Target, the bromodomain of human bromodomain testis-specific protein: RLTNQLQYLQKVVLKDLWKHSFSWPFQRPVDAVKLQLPDYYTIIKNPMDLNTIKKRLENKYYAKASECIEDFNTMFSNCYLYNKPGDDIVLMAQALEKLFMQKLSQM

Starting binder, an antibody Fv: VH: QITLKESGPTLVKPTQTLTLTCTVSGFSLKSRGVHWIRQPPGKALEWLGVILSEGIAKYNAAFMSRLTITKDNSKNQVVLTMNNMDPVDTATYYCARMNPILMAFDYWGQGTLVTVSS VL: DIQMTQSPSSLSASVGDRVTITCKASQDISSYLAWYQQKPGKAPKLLIYDASSRYTGVPDRFSGSGYGTDFTFTISSLQPEDIATYFCQQEASPPPTFGQGTKLEIK

In silico complex, binder last:
Amino acid sequence: RLTNQLQYLQKVVLKDLWKHSFSWPFQRPVDAVKLQLPDYYTIIKNPMDLNTIKKRLENKYYAKASECIEDFNTMFSNCYLYNKPGDDIVLMAQALEKLFMQKLSQM
Amino acid sequence: QITLKESGPTLVKPTQTLTLTCTVSGFSLKSRGVHWIRQPPGKALEWLGVILSEGIAKYNAAFMSRLTITKDNSKNQVVLTMNNMDPVDTATYYCARMNPILMAFDYWGQGTLVTVSS
Amino acid sequence: DIQMTQSPSSLSASVGDRVTITCKASQDISSYLAWYQQKPGKAPKLLIYDASSRYTGVPDRFSGSGYGTDFTFTISSLQPEDIATYFCQQEASPPPTFGQGTKLEIK
């Protein structure tokens, strides 16, 4: 289930997001216990992160590109839902989402 | 008014642990993270690490084996701990705030000189 | 790590002179380059971000240019209060890294 678009999402989009200086908070699932975020899983019903997306691409989990794109969007939306405008993590997510959209437009 | 101020010992002996505190004002540590950056005398600045608003931390690989950054949001304090100090660690230590829109450090503390010697 | 190399390491100039400092990155950093002023015994002050944008309150005589690996910082007409060390910093890839600085003195 590795289409040309899924290959682009893996080899270009994910690669470029991963190396961005603001990607590191998104490279692992949120650890709500370690970060002392007791309400995180009450508010966020579908956790998502770049490593989960990476593993799903490597294991050919996605049937089509739209499923992978939905996971990226879920990751960004979770950040905006849980946090406040102006928080550093929100500003970092916005920069990553801008790069994501730019790379998608070239697909 | 946004301010950051470093405090802690100015003299540390080799092998000892350095603990520095950055006290912030004018913004919330729940909203914005704090970076630690040092400058050895006459040398380039070196980024040490960061603790973000949600408490996740990242360290420069060159220091990560002996470096810990923690915070207390209610006290407006970020704490740098650096183990096994050596004379080469003599530097002015700064805490600073990154502006992610600018991708640059827009607010810096005054710095504190830490000398490591016998 | 991305290495940042500045030229020259020191520089003497007269009031009113045009001053140019260069910064070279060891790999492509796009426009993710900042310039700082550091006076003796003081913390750095941000002057330029995104290679060419002036930070709030920075006088018009300070400017920056460049893209990719080669960047230039210019003081169009040197003033006595501009005696300082100037250095660049990249934010393209972690860790952020800094140039070694250019010490500027008045003749």

The site combines a hydrophobic surface (F22, W24, P25, L35, I89, L91 and M92) with polar groups, notably S21, D87 and D88. Binder residues are marked VH or VL and numbered sequentially along each chain; unmarked residues belong to the target. Every structure and binding outcome here is computed rather than measured. Each trial is compared with the parent, the best design up to that point.

Trial 1. Would a variant with VH L52F and VL E91Q be a stronger or a weaker candidate for binding?

Prediction: Weaker, it seems, so the parent stays. In CDR-H2, VH L52 rests against W24, P25, D88 and M92. Phenylalanine keeps only W24 and M92, and neighboring VH S53 loses its backbone hydrogen bond to D88. Gains include VL Q91 packing against S21 and F22, and a salt bridge from VH R32 to D88. The rigid ring may fit poorly, but the two mutations' effects cannot be separated.

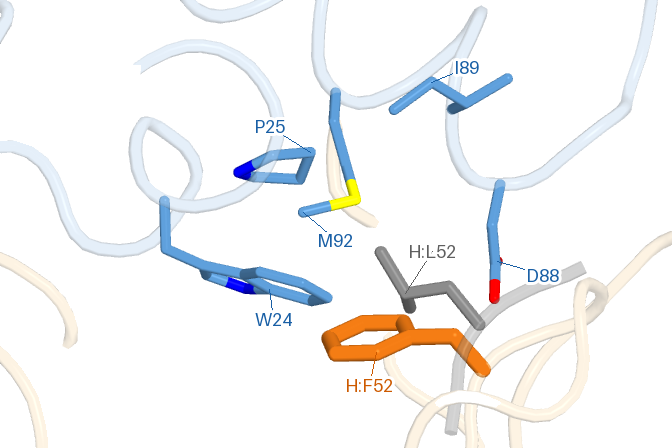
VH L52F beside W24, P25, D88 and M92, with the old side chain gray, the new one orange and target residues blue. Here and below, any dashes link polar atoms that lie close in one sampled model; the text counts only contacts that most of the models share.

Trial 2. Does binding rise after VL P94R?

Prediction: No, it falls slightly, and proline is retained. This CDR-L3 proline lies against S21. Arginine hydrogen-bonds to S21 and reaches W24, but the VL E91 backbone bond to S21 and the VH L52 contact with D88 disappear. Those losses, or the cost of confining a long, charged side chain, may outweigh the gains.

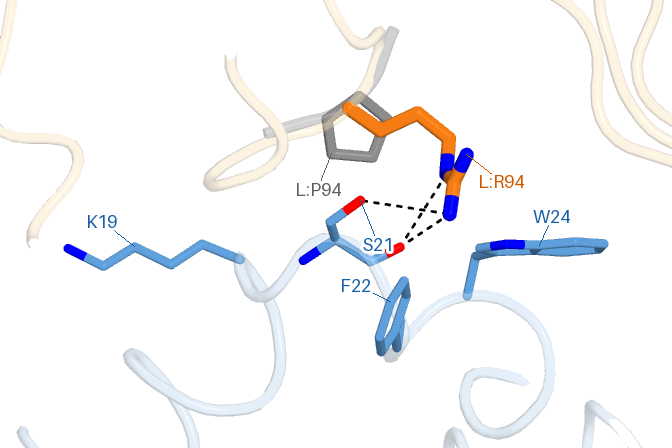
VL P94R with target residues K19, S21, F22 and W24.

Trial 3. Do VH L52M and VH S53I bring about stronger binding than the parent's?

Prediction: No, binding weakens sharply, and both are dropped. The variant cannot be placed reliably on the target, so its contacts are unknown. In the parent, VH L52 sits on the hydrophobic surface while VH S53 hydrogen-bonds to D88 through both backbone and side chain. Isoleucine lacks that hydroxyl, a plausible cost, though methionine may also contribute.

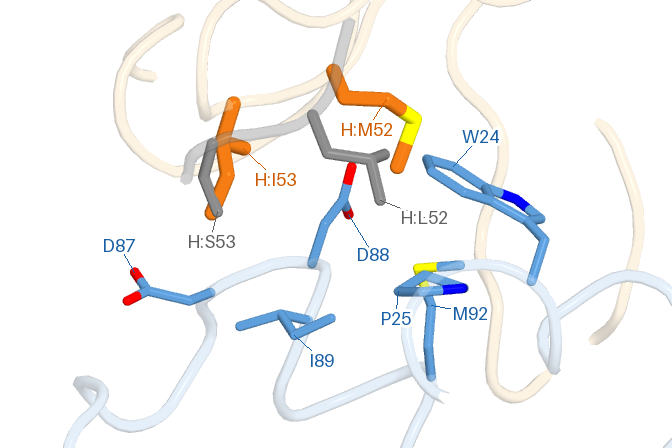
VH L52M and VH S53I with target residues W24, P25, D88 and M92.

Trial 4. If the VH I56M variant were made, would it lose grip on the target?

Prediction: No, its grip would tighten, and it becomes the parent. The CDR-H2 isoleucine touches W24 and P25; methionine keeps both and adds L35. Its longer, flexible side chain probably covers more of this nonpolar patch, enough to offset the loss of the VL E91 backbone bond to S21.

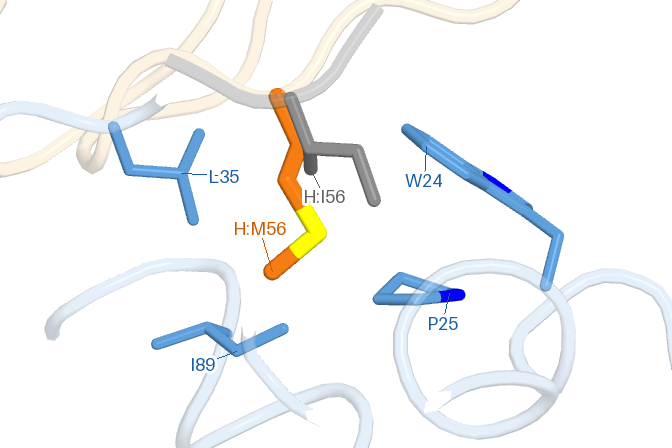
VH I56M with target residues W24, P25, L35 and I89.

Trial 5. What consequence does VL A92N have for binding?

Prediction: Essentially none, so alanine stays. In CDR-L3, VL A92 shares a backbone-to-backbone hydrogen bond with S21, whereas asparagine only grazes K19, H20 and S21. Meanwhile, VL E91 trades its side-chain bond to S21 for a backbone one. The loop seems to rearrange its polar contacts at little net cost.

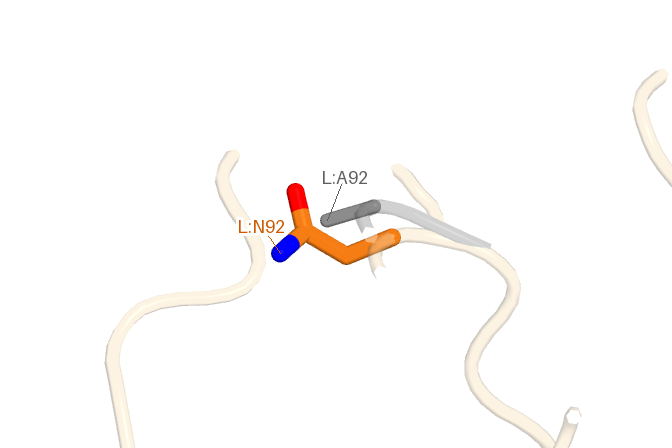
Close-up of VL A92N, with no target residue near enough to draw.

Trial 6. Would VH S31K with VL S93D make a stronger or a weaker candidate?

Prediction: Far weaker, it seems, and neither is kept. In CDR-H1, VH S31 hydrogen-bonds to D87 and the D88 backbone. Lysine preserves the backbone bond, forms a salt bridge with D87 and bonds to the P85 backbone. VL position 93 only brushes K19 and S21 with either residue. These contacts do not explain the large drop, and neither mutation can be blamed alone.

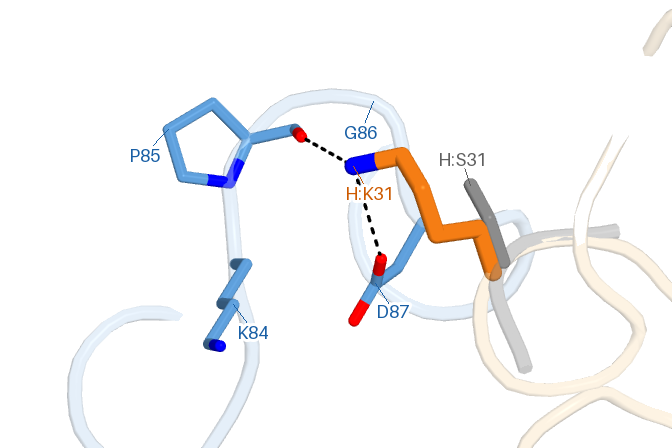
VH S31K with target residues K84, P85, G86 and D87.

Trial 7. Does binding rise after VH A57T and VL P94L?

Prediction: Yes, it rises, and both pass into the parent. Leucine keeps the proline's contact with S21 and adds W24, while the VL E91 backbone bond to S21 returns. VH position 57 hardly meets W24 before or after. Arginine at VL 94 also reached W24, so a compact, nonpolar side chain may suit that ring better, although this paired trial cannot assign leucine the credit.

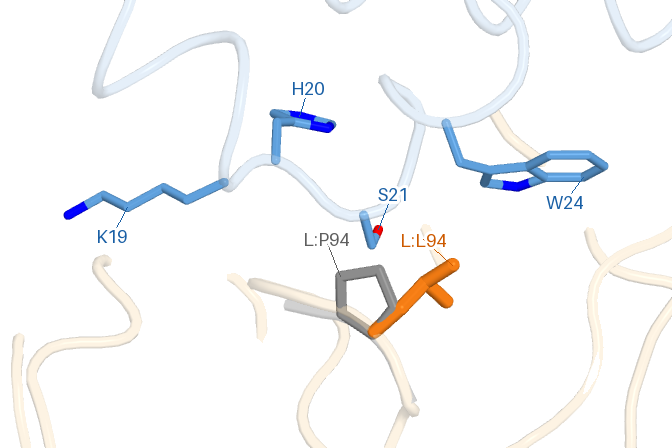
VL P94L with target residues K19, H20, S21 and W24.

Trial 8. Does VH K58Y bring about stronger binding than the parent's?

Prediction: No, binding weakens, so lysine remains. Both side chains lie against W24 from CDR-H2, lysine presumably using its hydrocarbon stem. The variant also gains a contact between VL Y32 and H20, so the contacts leave the decline unexplained.

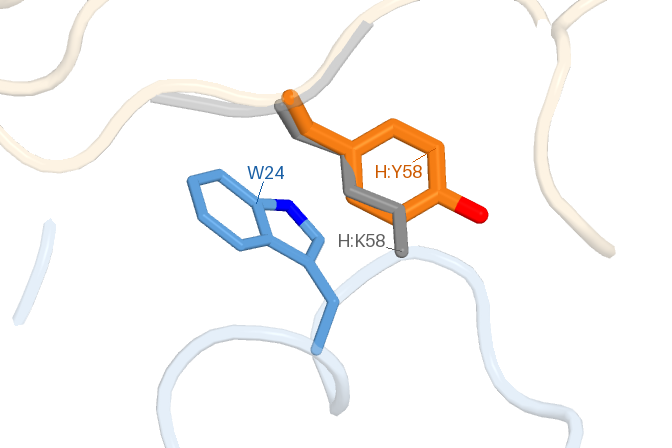
VH K58Y with target residue W24.

Trial 9. If the VL A92D variant were made, would it lose grip on the target?

Prediction: Yes, its grip would loosen, and the parent stands. Aspartate keeps the backbone bond to S21, but VL E91 no longer packs against that serine; elsewhere, VH P100 gains contact with D88. Since similarly sized asparagine was tolerated in an earlier parent, the cost may come from placing a second negative charge beside VL E91.

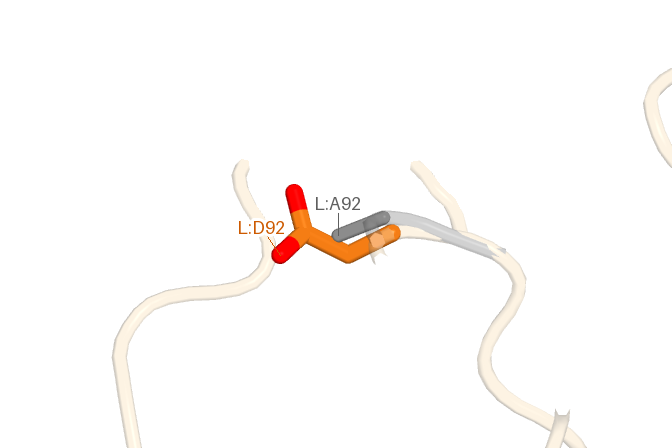
Close-up of VL A92D, with no target residue near enough to draw.

Trial 10. What consequence does VH T57W have for binding?

Prediction: Binding is about unchanged, and threonine stays. Threonine skims W24, and the much larger tryptophan merely skims W24 and K34. A hydrogen bond also appears between VH E54 and N83. VH 57 probably lies too near the edge of the interface for extra bulk to matter.

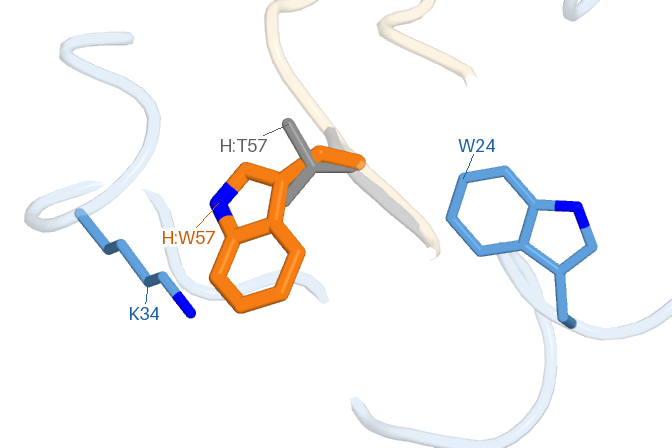
VH T57W with target residues W24 and K34.

Trial 11. Would the VL E91S variant be a stronger or a weaker candidate?

Prediction: Neither; it seems equivalent and is not adopted. Glutamate engages S21 through packing, a side-chain hydrogen bond and a backbone one; serine keeps only the last. Other contacts shift, with VH M98 meeting F22 and VH P100 exchanging M92 for D88. Either the glutamate side chain adds little or such shifts compensate.

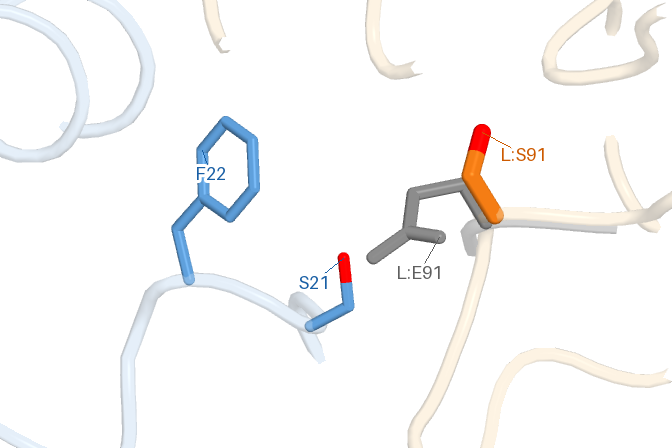
VL E91S with target residues S21 and F22.

Trial 12. Does binding rise after VH E54T?

Prediction: Yes, it rises, giving a new parent. Both residues rest against I89 from CDR-H2, and VH P100 gains contact with D88. In the starting design, the glutamate lies close to D88, another negative charge. Neutral threonine may therefore ease repulsion while preserving the hydrophobic contact.

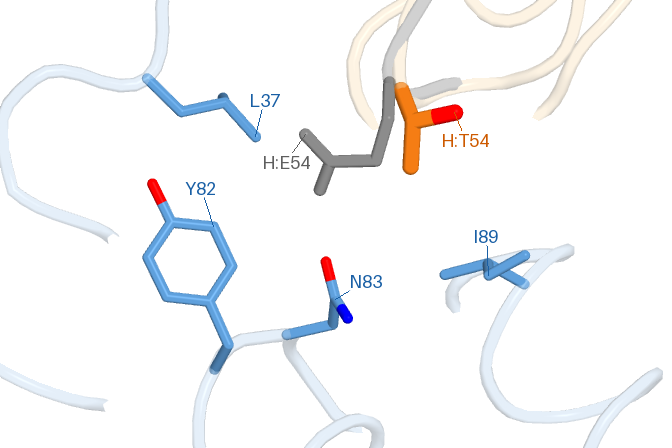
VH E54T with target residues L37, Y82, N83 and I89.

Trial 13. With VH T54 in place, does VL E91S bring about stronger binding?

Prediction: No; binding roughly matches the parent's, and glutamate stays. Serine again retains only the backbone bond to S21. VH M98 meets F22 once more, and VH R32 bonds to the G86 backbone. The same outcome in two parents suggests that the glutamate side chain is dispensable.

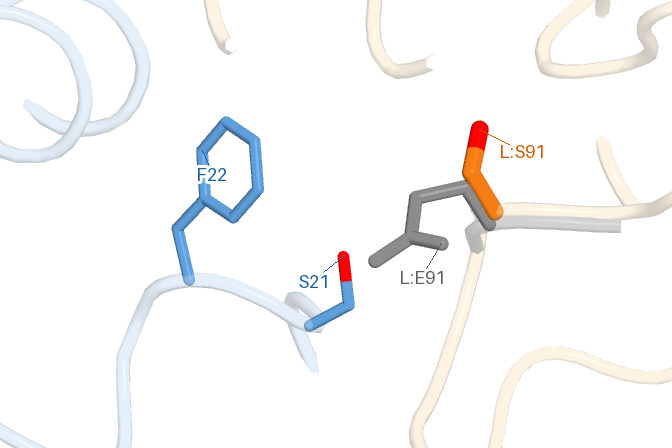
VL E91S beside target residues S21 and F22.

Trial 14. If VH K58Y were made in this parent, would it lose grip on the target?

Prediction: No, its grip stays about the same, and lysine is retained. Tyrosine again takes over the contact with W24. Its earlier penalty is absent, which may reflect the change at VH 54, though the contacts do not show how.

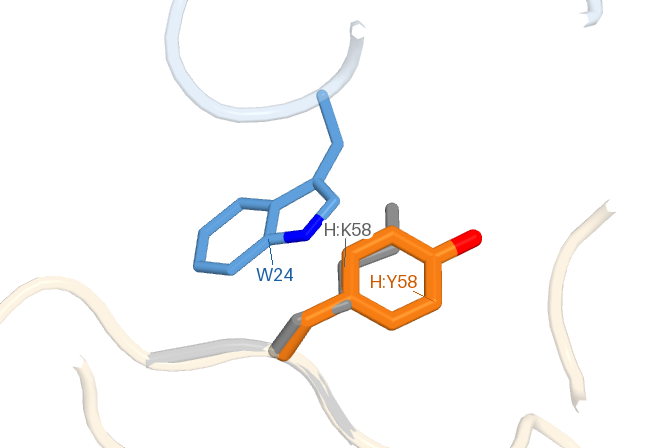
VH K58Y beside target residue W24.

The best design comes from trial 12, carries VH E54T, VH I56M, VH A57T and VL P94L, and is predicted to bind far better than the start.

Its sequence: VH: QITLKESGPTLVKPTQTLTLTCTVSGFSLKSRGVHWIRQPPGKALEWLGVILSTGMTKYNAAFMSRLTITKDNSKNQVVLTMNNMDPVDTATYYCARMNPILMAFDYWGQGTLVTVSS VL: DIQMTQSPSSLSASVGDRVTITCKASQDISSYLAWYQQKPGKAPKLLIYDASSRYTGVPDRFSGSGYGTDFTFTISSLQPEDIATYFCQQEASLPPTFGQGTKLEIK

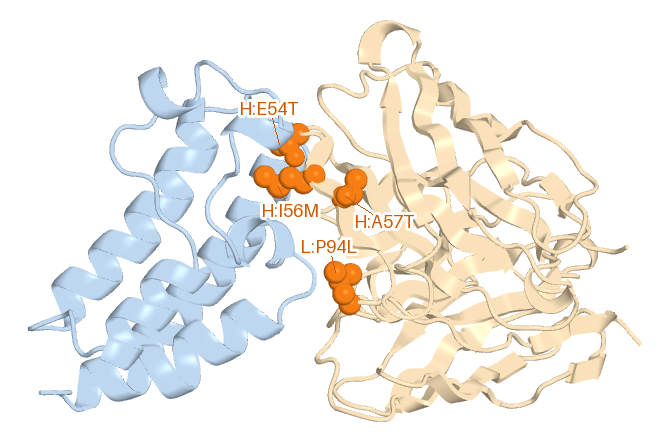
The whole final complex, with the target pale blue, the binder pale orange and side chains that differ from the start as orange spheres.

The predictions favor a binder that covers the surface around W24 with nonaromatic, hydrophobic side chains: leucine at VH 52, methionine at VH 56 reaching L35, and probably leucine at VL 94. VH V50 and VH K58 also flank W24, while in CDR-H3, VH P100, VH I101 and VH M103 together cover F22, L91 and M92.

Around D87 and D88, they favor small, neutral, polar residues. VH S31, VH G33 and VH S53 supply the hydrogen bonds, and threonine suits VH 54 better than glutamate. S21 is held by the backbones of VL 91, where glutamate or serine serves, and VL 92, where alanine suffices.

The predictions discourage acidic residues at VH 54 and VL 92 and, mildly, arginine at VL 94. Aromatic bulk at VH 57 or VH 58 brings no gain. Replacing VH L52 or VH S53, or charging VH 31 or VL 93, looks risky, although that evidence comes only from paired mutations.